# Redesigning a minibinder for pyridoxal phosphate homeostasis protein

The target is pyridoxal phosphate homeostasis protein from Erysipelotrichaceae.

Target sequence: MNHELIESLKTLKDVQVVAVSKKRTKEQIEEVAKAGLRVFGENRVQEFIDKYDPAYTWHIIGHLQTNKVKYIIGKVDLIESLDSLKLAKEIEKYAARQDLIQDVLVQIKISNDPMKTGLPYEEAEEFLKSLQAYPHIRVRGFMCVATHTDDMNLVAEEFENMHTLYKTMKTIYPTIDTLSMGMSHDYKIAIEHGANMVRIGTAIFE

Starting minibinder: MEEVIRRLKELDRKMKAAGLQANMPGPDALLKLQAEAVGLSPEETVELFRKVGINPRKFSPAAIARKLEKYEASQ

Folding the sequences together gives this model.
């Protein structure tokens, strides 16, 4: 556990830190929670279920298969990886059964890499409009994963484009208040360009 | 508790009339509306609903009223 980094992250103003807990034990999660970071992100549903503790705040941050949605509704506080209406419909179905409002972020494919996932940037406005048909989904904003590169000018440009989208959509949809971008390598740049939620994994736990 | 249920149902009707049914407010705004309706602070409102396992940020006023009715019927 990196105590120095955790103390630094706790000083961030108006930025929520998500401790990415994939491949970490319940004991490692408990130690990070005692140090003051109590919001955790998991990529895989089964791993999340095995580690779930209602004392913590939990996000799903990885690709979410429609057949796994039933296992997380009621336990997950934020789904950061919404990128299709098929997934949205499944979320609505299980949230409605529990009379629950499920918070989500829309994942945007900000990179030009054809192997990356997420909703195309230009489709974001129409997608948010379509989500209005789903009263048990509350759209809280956007998430992205920047291009993995040493070209920090490209990364900064990608984050600035996400910030423009965030600000524009916030003027239309008042529930938008979250821009989740930035990881261990680039979170400082992400914050400079408008991120208010960052996802940091190995650097916290090791 | 009957009065809390009545006030939440009234808030739900007002929200429907204002067109907020399909566009539920953000979690803190929703909590503030519910707290105002029941005559409590946000902190007192969270504590009131914690007793029955309800996070008021995650449920509409109508949904909370239904859950409270079920809780009362089980007492």
């Amino acid at each position: 556990m990196n105590h120095e980094l955790i103390e630094s992250l706790k000083t961030l103003k108006d930025v929520q830190v998500v401790a990415v807990s994939k491949k970490r034990t319940k004991e490692q999660i408990e130690e990070v929670a005692k140090a003051g970071l109590r919001v955790f992100g998991e990529n895989r549903v089964q791993e999340f279920i095995d580690k779930y503790d209602p004392a913590y705040t939990w996000h799903i941050i990885g690709h979410l298969q429609t057949n796994k949605v039933k296992y997380i509704i009621g336990k997950v506080d934020l789904i950061e990886s919404l990128d299709s209406l098929k997934l949205a419909k499944e979320i609505e179905k299980y949230a409605a059964r529990q009379d629950l409002i499920q918070d989500v972020l829309v994942q945007i494919k900000i990179s030009n890499d054809p192997m990356k996932t997420g909703l195309p940037y230009e489709e974001a406005e129409e997608f948010l409009k379509s989500l209005q048909a789903y009263p048990h989904i509350r759209v809280r904003g956007f998430m992205c994963v920047a291009t993995h590169t040493d070209d920090m000018n490209l990364v900064a440009e990608e984050f600035e484009n996400m910030h423009t989208l965030y600000k524009t959509m916030k003027t239309i949809y008042p529930t938008i208040d979250t821009l989740s971008m930035g990881m261990s390598h680039d979170y400082k740049i992400a914050i400079e360009h408008g991120a208010n939620m960052v996802r940091i994994g190995t650097a916290i736990f090791e | 508790m009957e009065e809390v249920i009545r006030r939440l149902k009234e808030l739900d009707r007002k929200m429907k009339a204002a067109g907020l049914q399909a566009n539920m407010p953000g979690p803190d705004a929703l909590l503030k509306l519910q707290a105002e309706a029941v005559g409590l602070s946000p902190e007192e409102t969270v504590e009131l609903f914690r007793k029955v396992g309800i996070n008021p940020r995650k449920f509409s006023p109508a949904a909370i009223a239904r859950k409270l009715e079920k809780y009362e019927a089980s007492q």

All structures and outcomes here are computed predictions about the interface, and none has been checked by experiment.

## 1. What does A22R+M24I do to the starting design?

Predicted affinity decreases, so the starting design remains the incumbent, the best so far. In this binder loop, R22 only grazes target Q132, as the alanine does, and I24 takes over the methionine's contact with target I101. Elsewhere, binder K58 loses its packing against target L100, a possible cost that cannot be traced to either change alone.

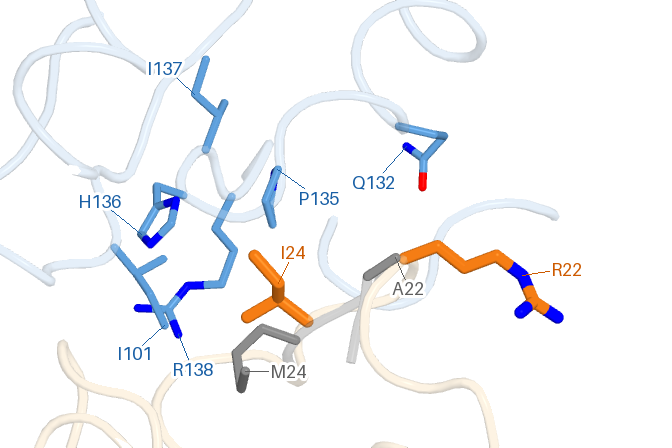
A22R+M24I near target I101 and Q132, with old side chains in gray, new ones in orange and target residues in blue. The close-ups each come from a single predicted structure, whose polar contacts are dashed; the text goes by what most predictions agree on, which may be fewer bonds.

## 2. How does P27E+F59Y fare?

The pair is predicted to be beneficial and is carried forward. In the binder's second helix, E27 still rests against target R138 and R140 and adds a salt bridge to R140, though it lies near the like charges of target D103 and D177. Loop residue Y59 keeps the phenylalanine's contacts with target D99 and L100. Binder N23 gains hydrogen bonds to the backbone of target Y134 and P135, while binder M24, P25 and K58 give up contacts. The new polar bonds may outweigh those losses.

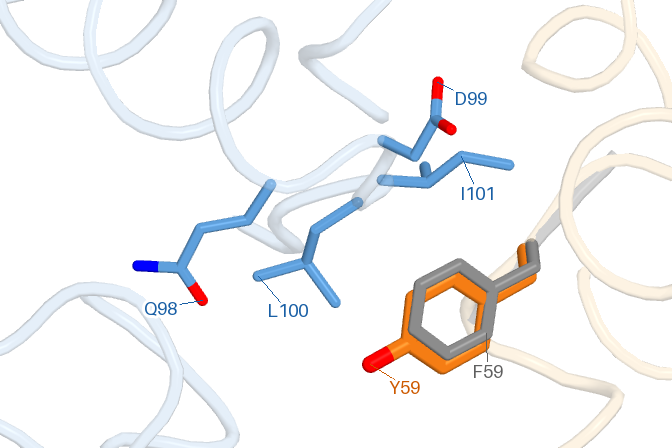
F59Y beside target D99 and L100.

## 3. What happens with N23A?

The design is far less likely to bind, by the model, and the incumbent stays. Binder N23 lies against target P135 and hydrogen-bonds to the backbone of target Y134, P135 and I137. Alanine has no side-chain amide and merely skims this patch. Binder K58 also loses its salt bridge to target D77. Since the change comes alone, it suggests that the asparagine anchors its loop.

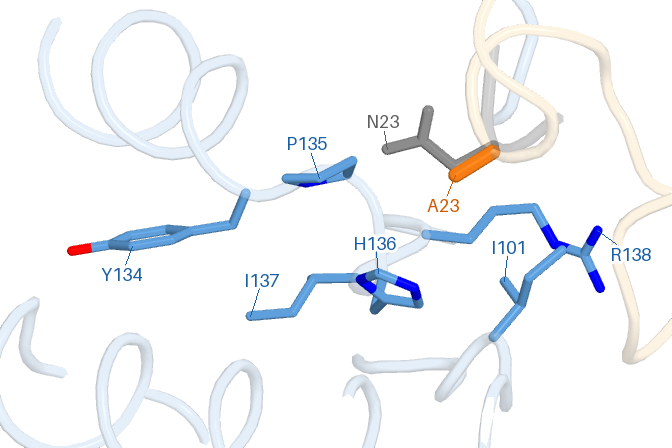
N23A beside target Y134, P135 and I137.

## 4. What is the effect of P25F?

It is predicted to stabilize the complex and joins the incumbent. Binder P25 makes only glancing contact with target R138 and T175, whereas F25 hydrogen-bonds to R138 through its backbone. The benefit may therefore come from freeing the loop of proline's constraint more than from the aromatic ring. Binder E27 also trades one like-charged neighbor, target D177, for another, target D77.

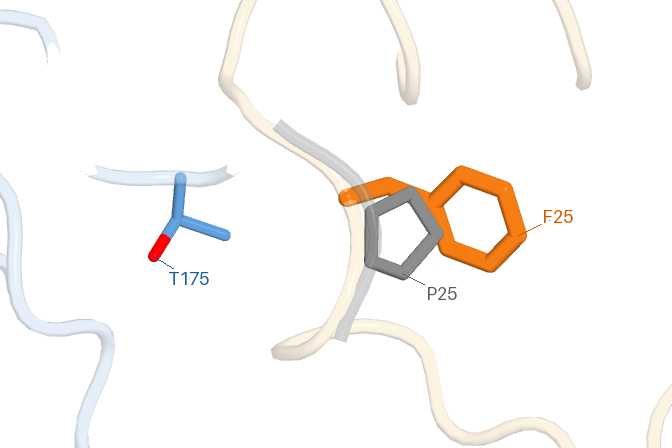
P25F near target T175.

## 5. What comes of N23M+L30E?

Predicted affinity decreases sharply, and neither change is kept. Methionine cannot reproduce the hydrogen bonds of binder N23, and L30E puts a charge on the second helix where leucine brushes target I101 and R138. The model cannot place this variant reliably, so its contacts are unknown and any explanation is tentative.

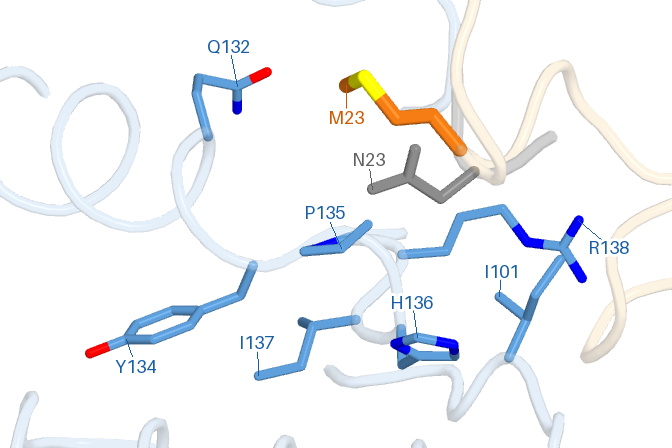
N23M, laid onto the incumbent's pose, near target Y134, P135 and I137.

## 6. How does N23G+K58H compare with the incumbent?

It is predicted to be strongly deleterious and is dropped. Glycine removes the hydrogen bonds from binder position 23 to the target backbone. In the other contacting loop, H58 keeps the backbone pairing with target I101 and bonds to target R138, but lacks the lysine's salt bridges to target D77 and D103. Given trial 3, losing the asparagine could explain much of this.

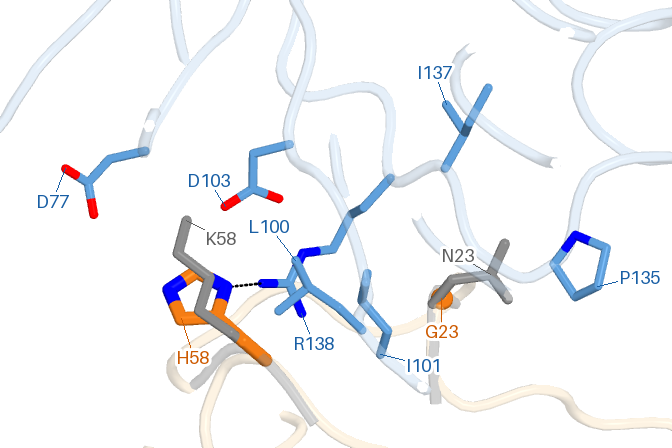
N23G+K58H among target D77, I101, D103, P135 and R138.

## 7. What about Q21F+K58I?

This variant is less likely to bind, by the model, so the incumbent stands. Binder Q21 lightly touches target P135, while F21 finds no lasting contact. I58 preserves the backbone bond to target I101 but cannot pair with the acidic target residues D77 and D103. That hints at a preference for positive charge at position 58, although the second change clouds the comparison.

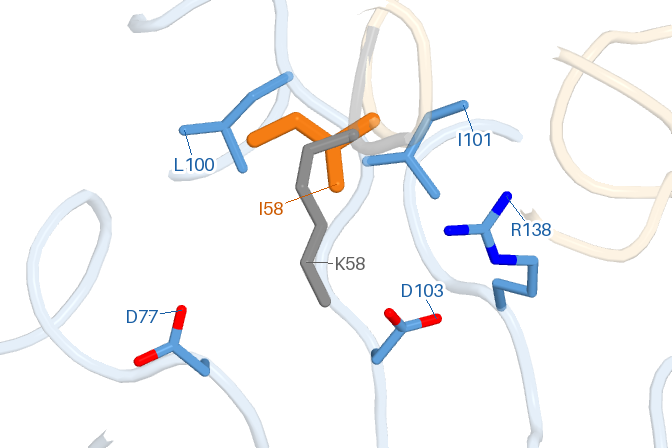
K58I near target D77, I101 and D103.

## 8. What does Y59F do?

The change is predicted to be neutral, and Y59 stays. Either ring in this binder loop sits against target D99 and L100, so the tyrosine hydroxyl appears to add little.

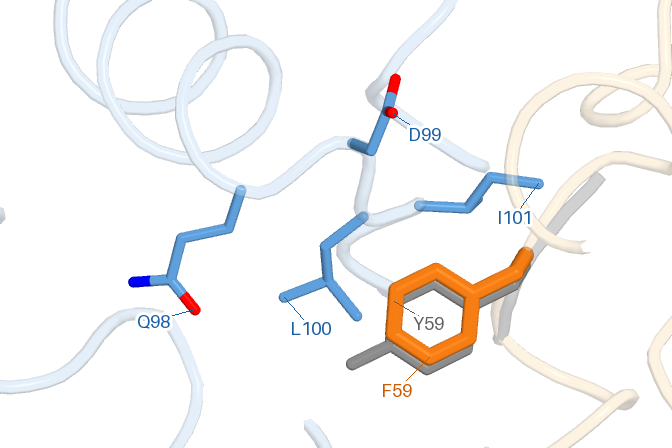
Y59F beside target D99 and L100.

## 9. How does the complex respond to M24N+A63K?

The pair is predicted to destabilize it greatly and is set aside. Binder position 24 stays at the fringe of target P174 and T175, and K63, on the fourth helix, meets target D99 as the alanine does, without forming a salt bridge. The contacts do not explain so large a loss.

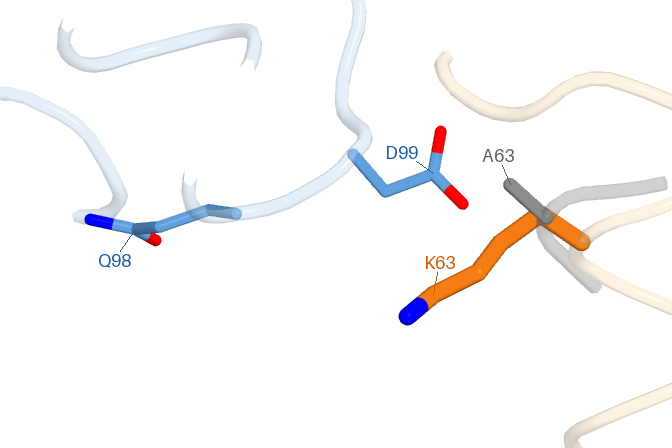
A63K near target Q98 and D99.

## 10. What follows from A22Y?

Predicted affinity decreases steeply, so A22 is retained. The tyrosine makes no more of target I101 and R138 than the alanine's faint contact, and neighboring binder N23 loses its hydrogen bond to the backbone of target P135. A bulky side chain here may disturb the loop, which would also fit the result with arginine in trial 1.

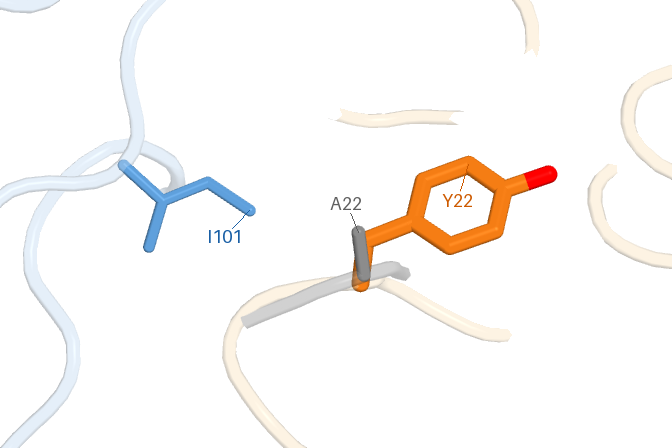
A22Y beside target I101.

## 11. How does N23H+E27Y turn out?

Predicted affinity is about the same, and the incumbent holds. Binder H23 still lies against target P135, but bonds to the backbone of target Q132 in place of the asparagine's partners. Binder Y27 gives up the salt bridge to target R140, escapes the nearby like charges, and spreads over target D103, R138 and R140. Histidine may be a workable substitute, or a gain at 27 may mask a loss at 23.

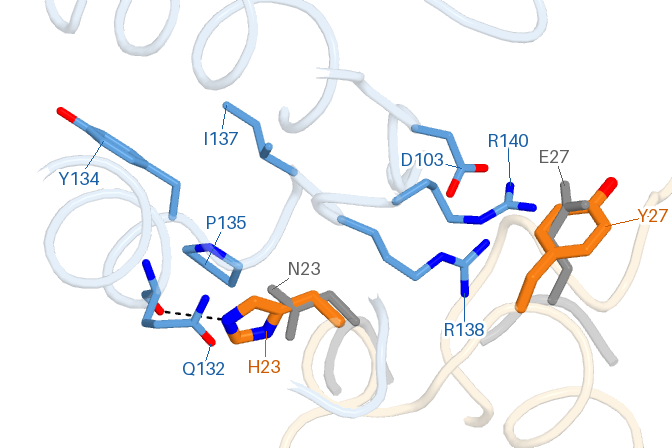
N23H+E27Y among target D103, Q132, P135, R138 and R140.

## 12. Where does N23L+Y59R lead?

By the model, the result is much less likely to bind, and it is discarded. Leucine is close to asparagine in size but has no side-chain group for bonding to the target backbone, while arginine replaces the binder ring that lies on target D99 and L100. No dependable bound arrangement emerges, so the changes cannot be judged separately.

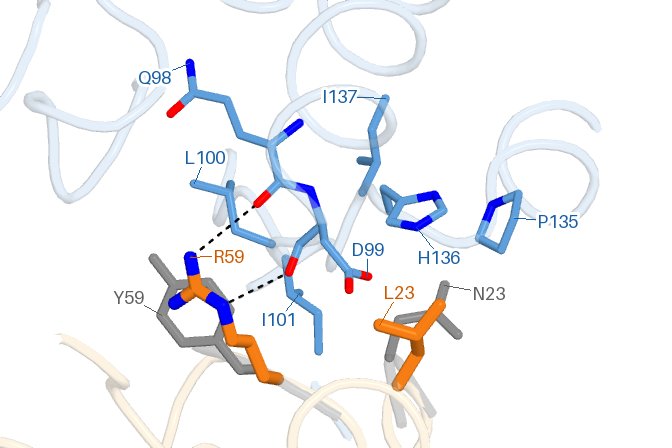
N23L+Y59R with target D99, L100, P135 and I137.

## 13. What is the result of A63L+R66A?

These changes in the binder's fourth helix are predicted to be highly deleterious and are not kept. L63 maintains contact with target D99, but A66 cannot replace the arginine's salt bridge to that residue, and binder Y59 slips off it too. The lost charge pair is a plausible cause. So is extra bulk at position 63, a feature shared with trial 9.

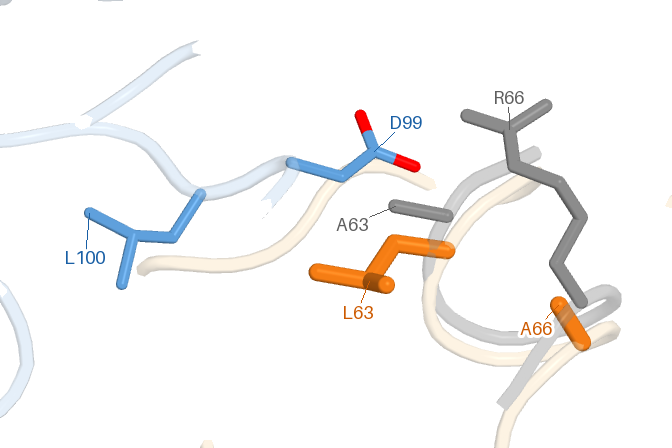
A63L+R66A near target D99 and L100.

## 14. What happens with Q21R+E27P?

Predicted affinity increases, making this the new incumbent. Where the glutamine only skims target P135, binder R21 packs against it and hydrogen-bonds to the backbone of target Q132. The restored P27 contacts target R138 and R140, giving up a salt bridge but removing a negative charge near target D77 and D103. Binder K58 regains target L100 and loses its bridge to D103. Both the added bond and the reduced repulsion could contribute.

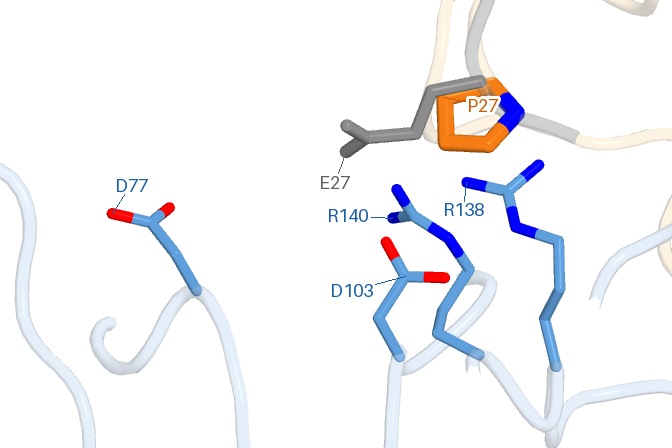
E27P among target D77, D103, R138 and R140.

## 15. How does N23Y+S60V fare?

It is predicted to destabilize the complex severely, leaving the incumbent in place. Binder Y23 abandons the asparagine's hydrogen bonds and bonds to the backbone of target Q132, while binder R21 loses its own bond there, perhaps through competition. In the other loop, V60 makes firmer contact with target I101 than the serine, but binder K58 comes away from target L100.

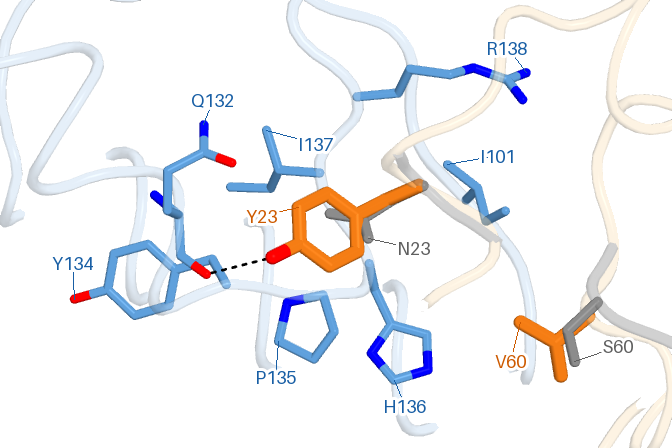
N23Y+S60V near target I101, Q132 and P135.

## 16. What does Y59R do on its own?

The design is about as likely to bind as before, by the model, so the tyrosine remains. Binder R59 stays against target L100 and swaps packing on target D99 for hydrogen bonds to the backbone of target Q98 and D99. A ring thus seems optional here. This points to N23L as the likelier problem in trial 12, although the incumbent has changed since then.

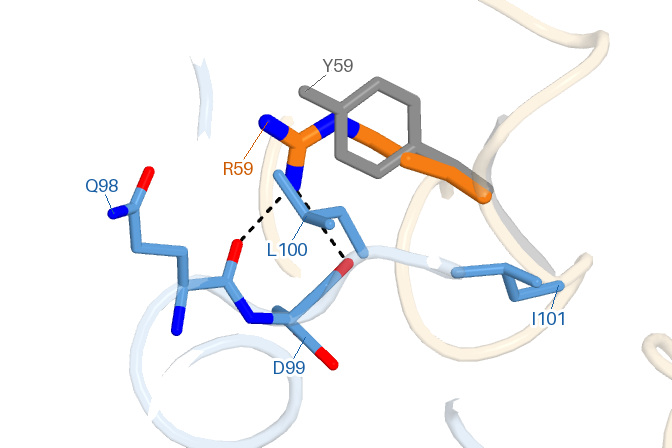
Y59R beside target Q98, D99 and L100.

## 17. What is the effect of M24L?

It is predicted to be neutral and is not adopted. Binder M24 just grazes target T175, and leucine has similarly slight contact with target Q132 and T175. Exchanging one hydrophobic side chain for another at this edge seems to matter little.

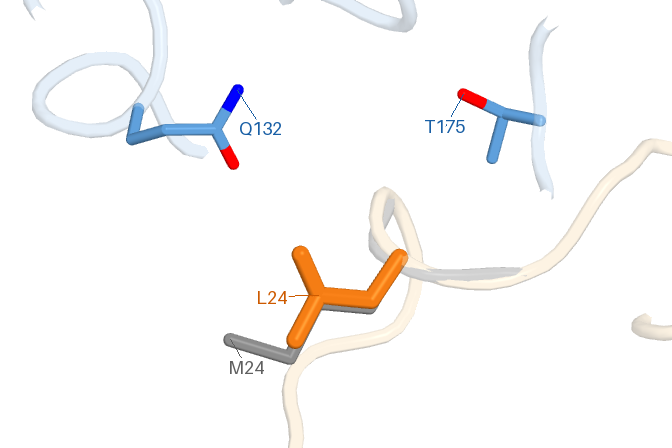
M24L near target Q132 and T175.

## 18. How does Y59F behave in the present incumbent?

Predicted affinity is again essentially unchanged, and Y59 is kept. As in trial 8, both rings lie against target D99 and L100, which supports the view that the hydroxyl is dispensable.

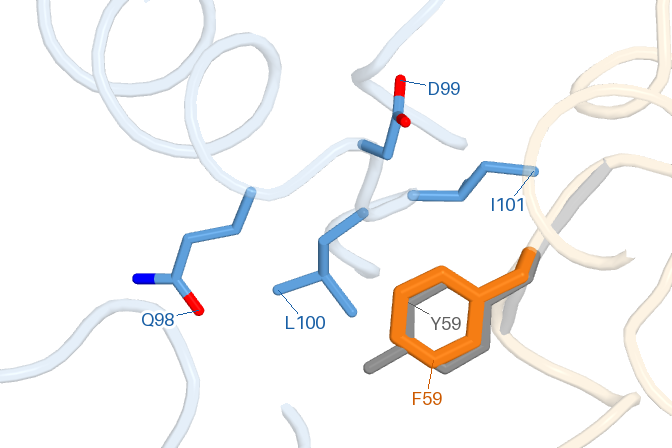
Y59F with target Q98, D99, L100 and I101.

## Which design comes out ahead, and what does this target want?

The best design is the incumbent from trial 14, which differs from the start by Q21R+P25F+F59Y. It is far more likely to bind than the starting design, by the model, and its interface is predicted with confidence.

Final sequence: MEEVIRRLKELDRKMKAAGLRANMFGPDALLKLQAEAVGLSPEETVELFRKVGINPRKYSPAAIARKLEKYEASQ

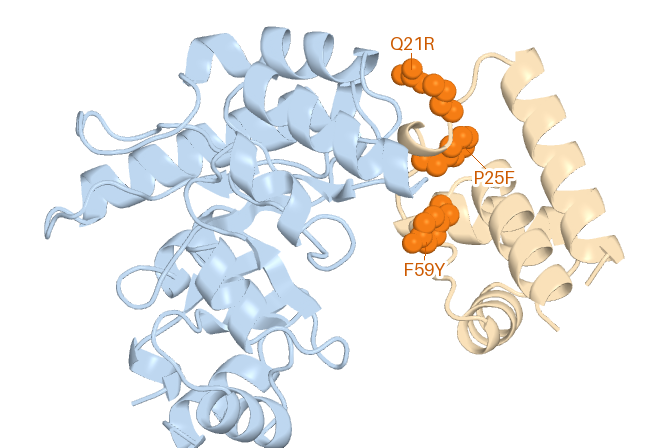
The whole final complex, with the target in pale blue, the binder in pale orange and the side chains changed by Q21R+P25F+F59Y as orange spheres.

The predictions favor a binder loop that hydrogen-bonds to the target backbone from Q132 to I137. Asparagine at binder position 23 is the clearest preference: every variant without it does far worse, except the one pairing histidine with Y27. Around it, they favor a small A22 and an F25 whose backbone reaches target R138. Binder R21 on target Q132 and P135, and binder P27 on target R138 and R140, are supported as a pair. Position 24 accepts methionine or leucine.

Across the rest of the site, the favored binder offers positive charges to target acids, with K58 facing target D77 and R66 facing target D99, and keeps position 63 small, though this evidence comes from paired changes. The backbones of binder R57 and K58 bond to target R138 and I101, respectively. Binder position 59 accepts tyrosine, phenylalanine or arginine, all large enough to lie against target L100.

The predictions argue against tiny or purely hydrophobic side chains at binder position 23 and bulk at 22, and, less certainly, against enlarging 63 or removing the positive charge at 58 or 66.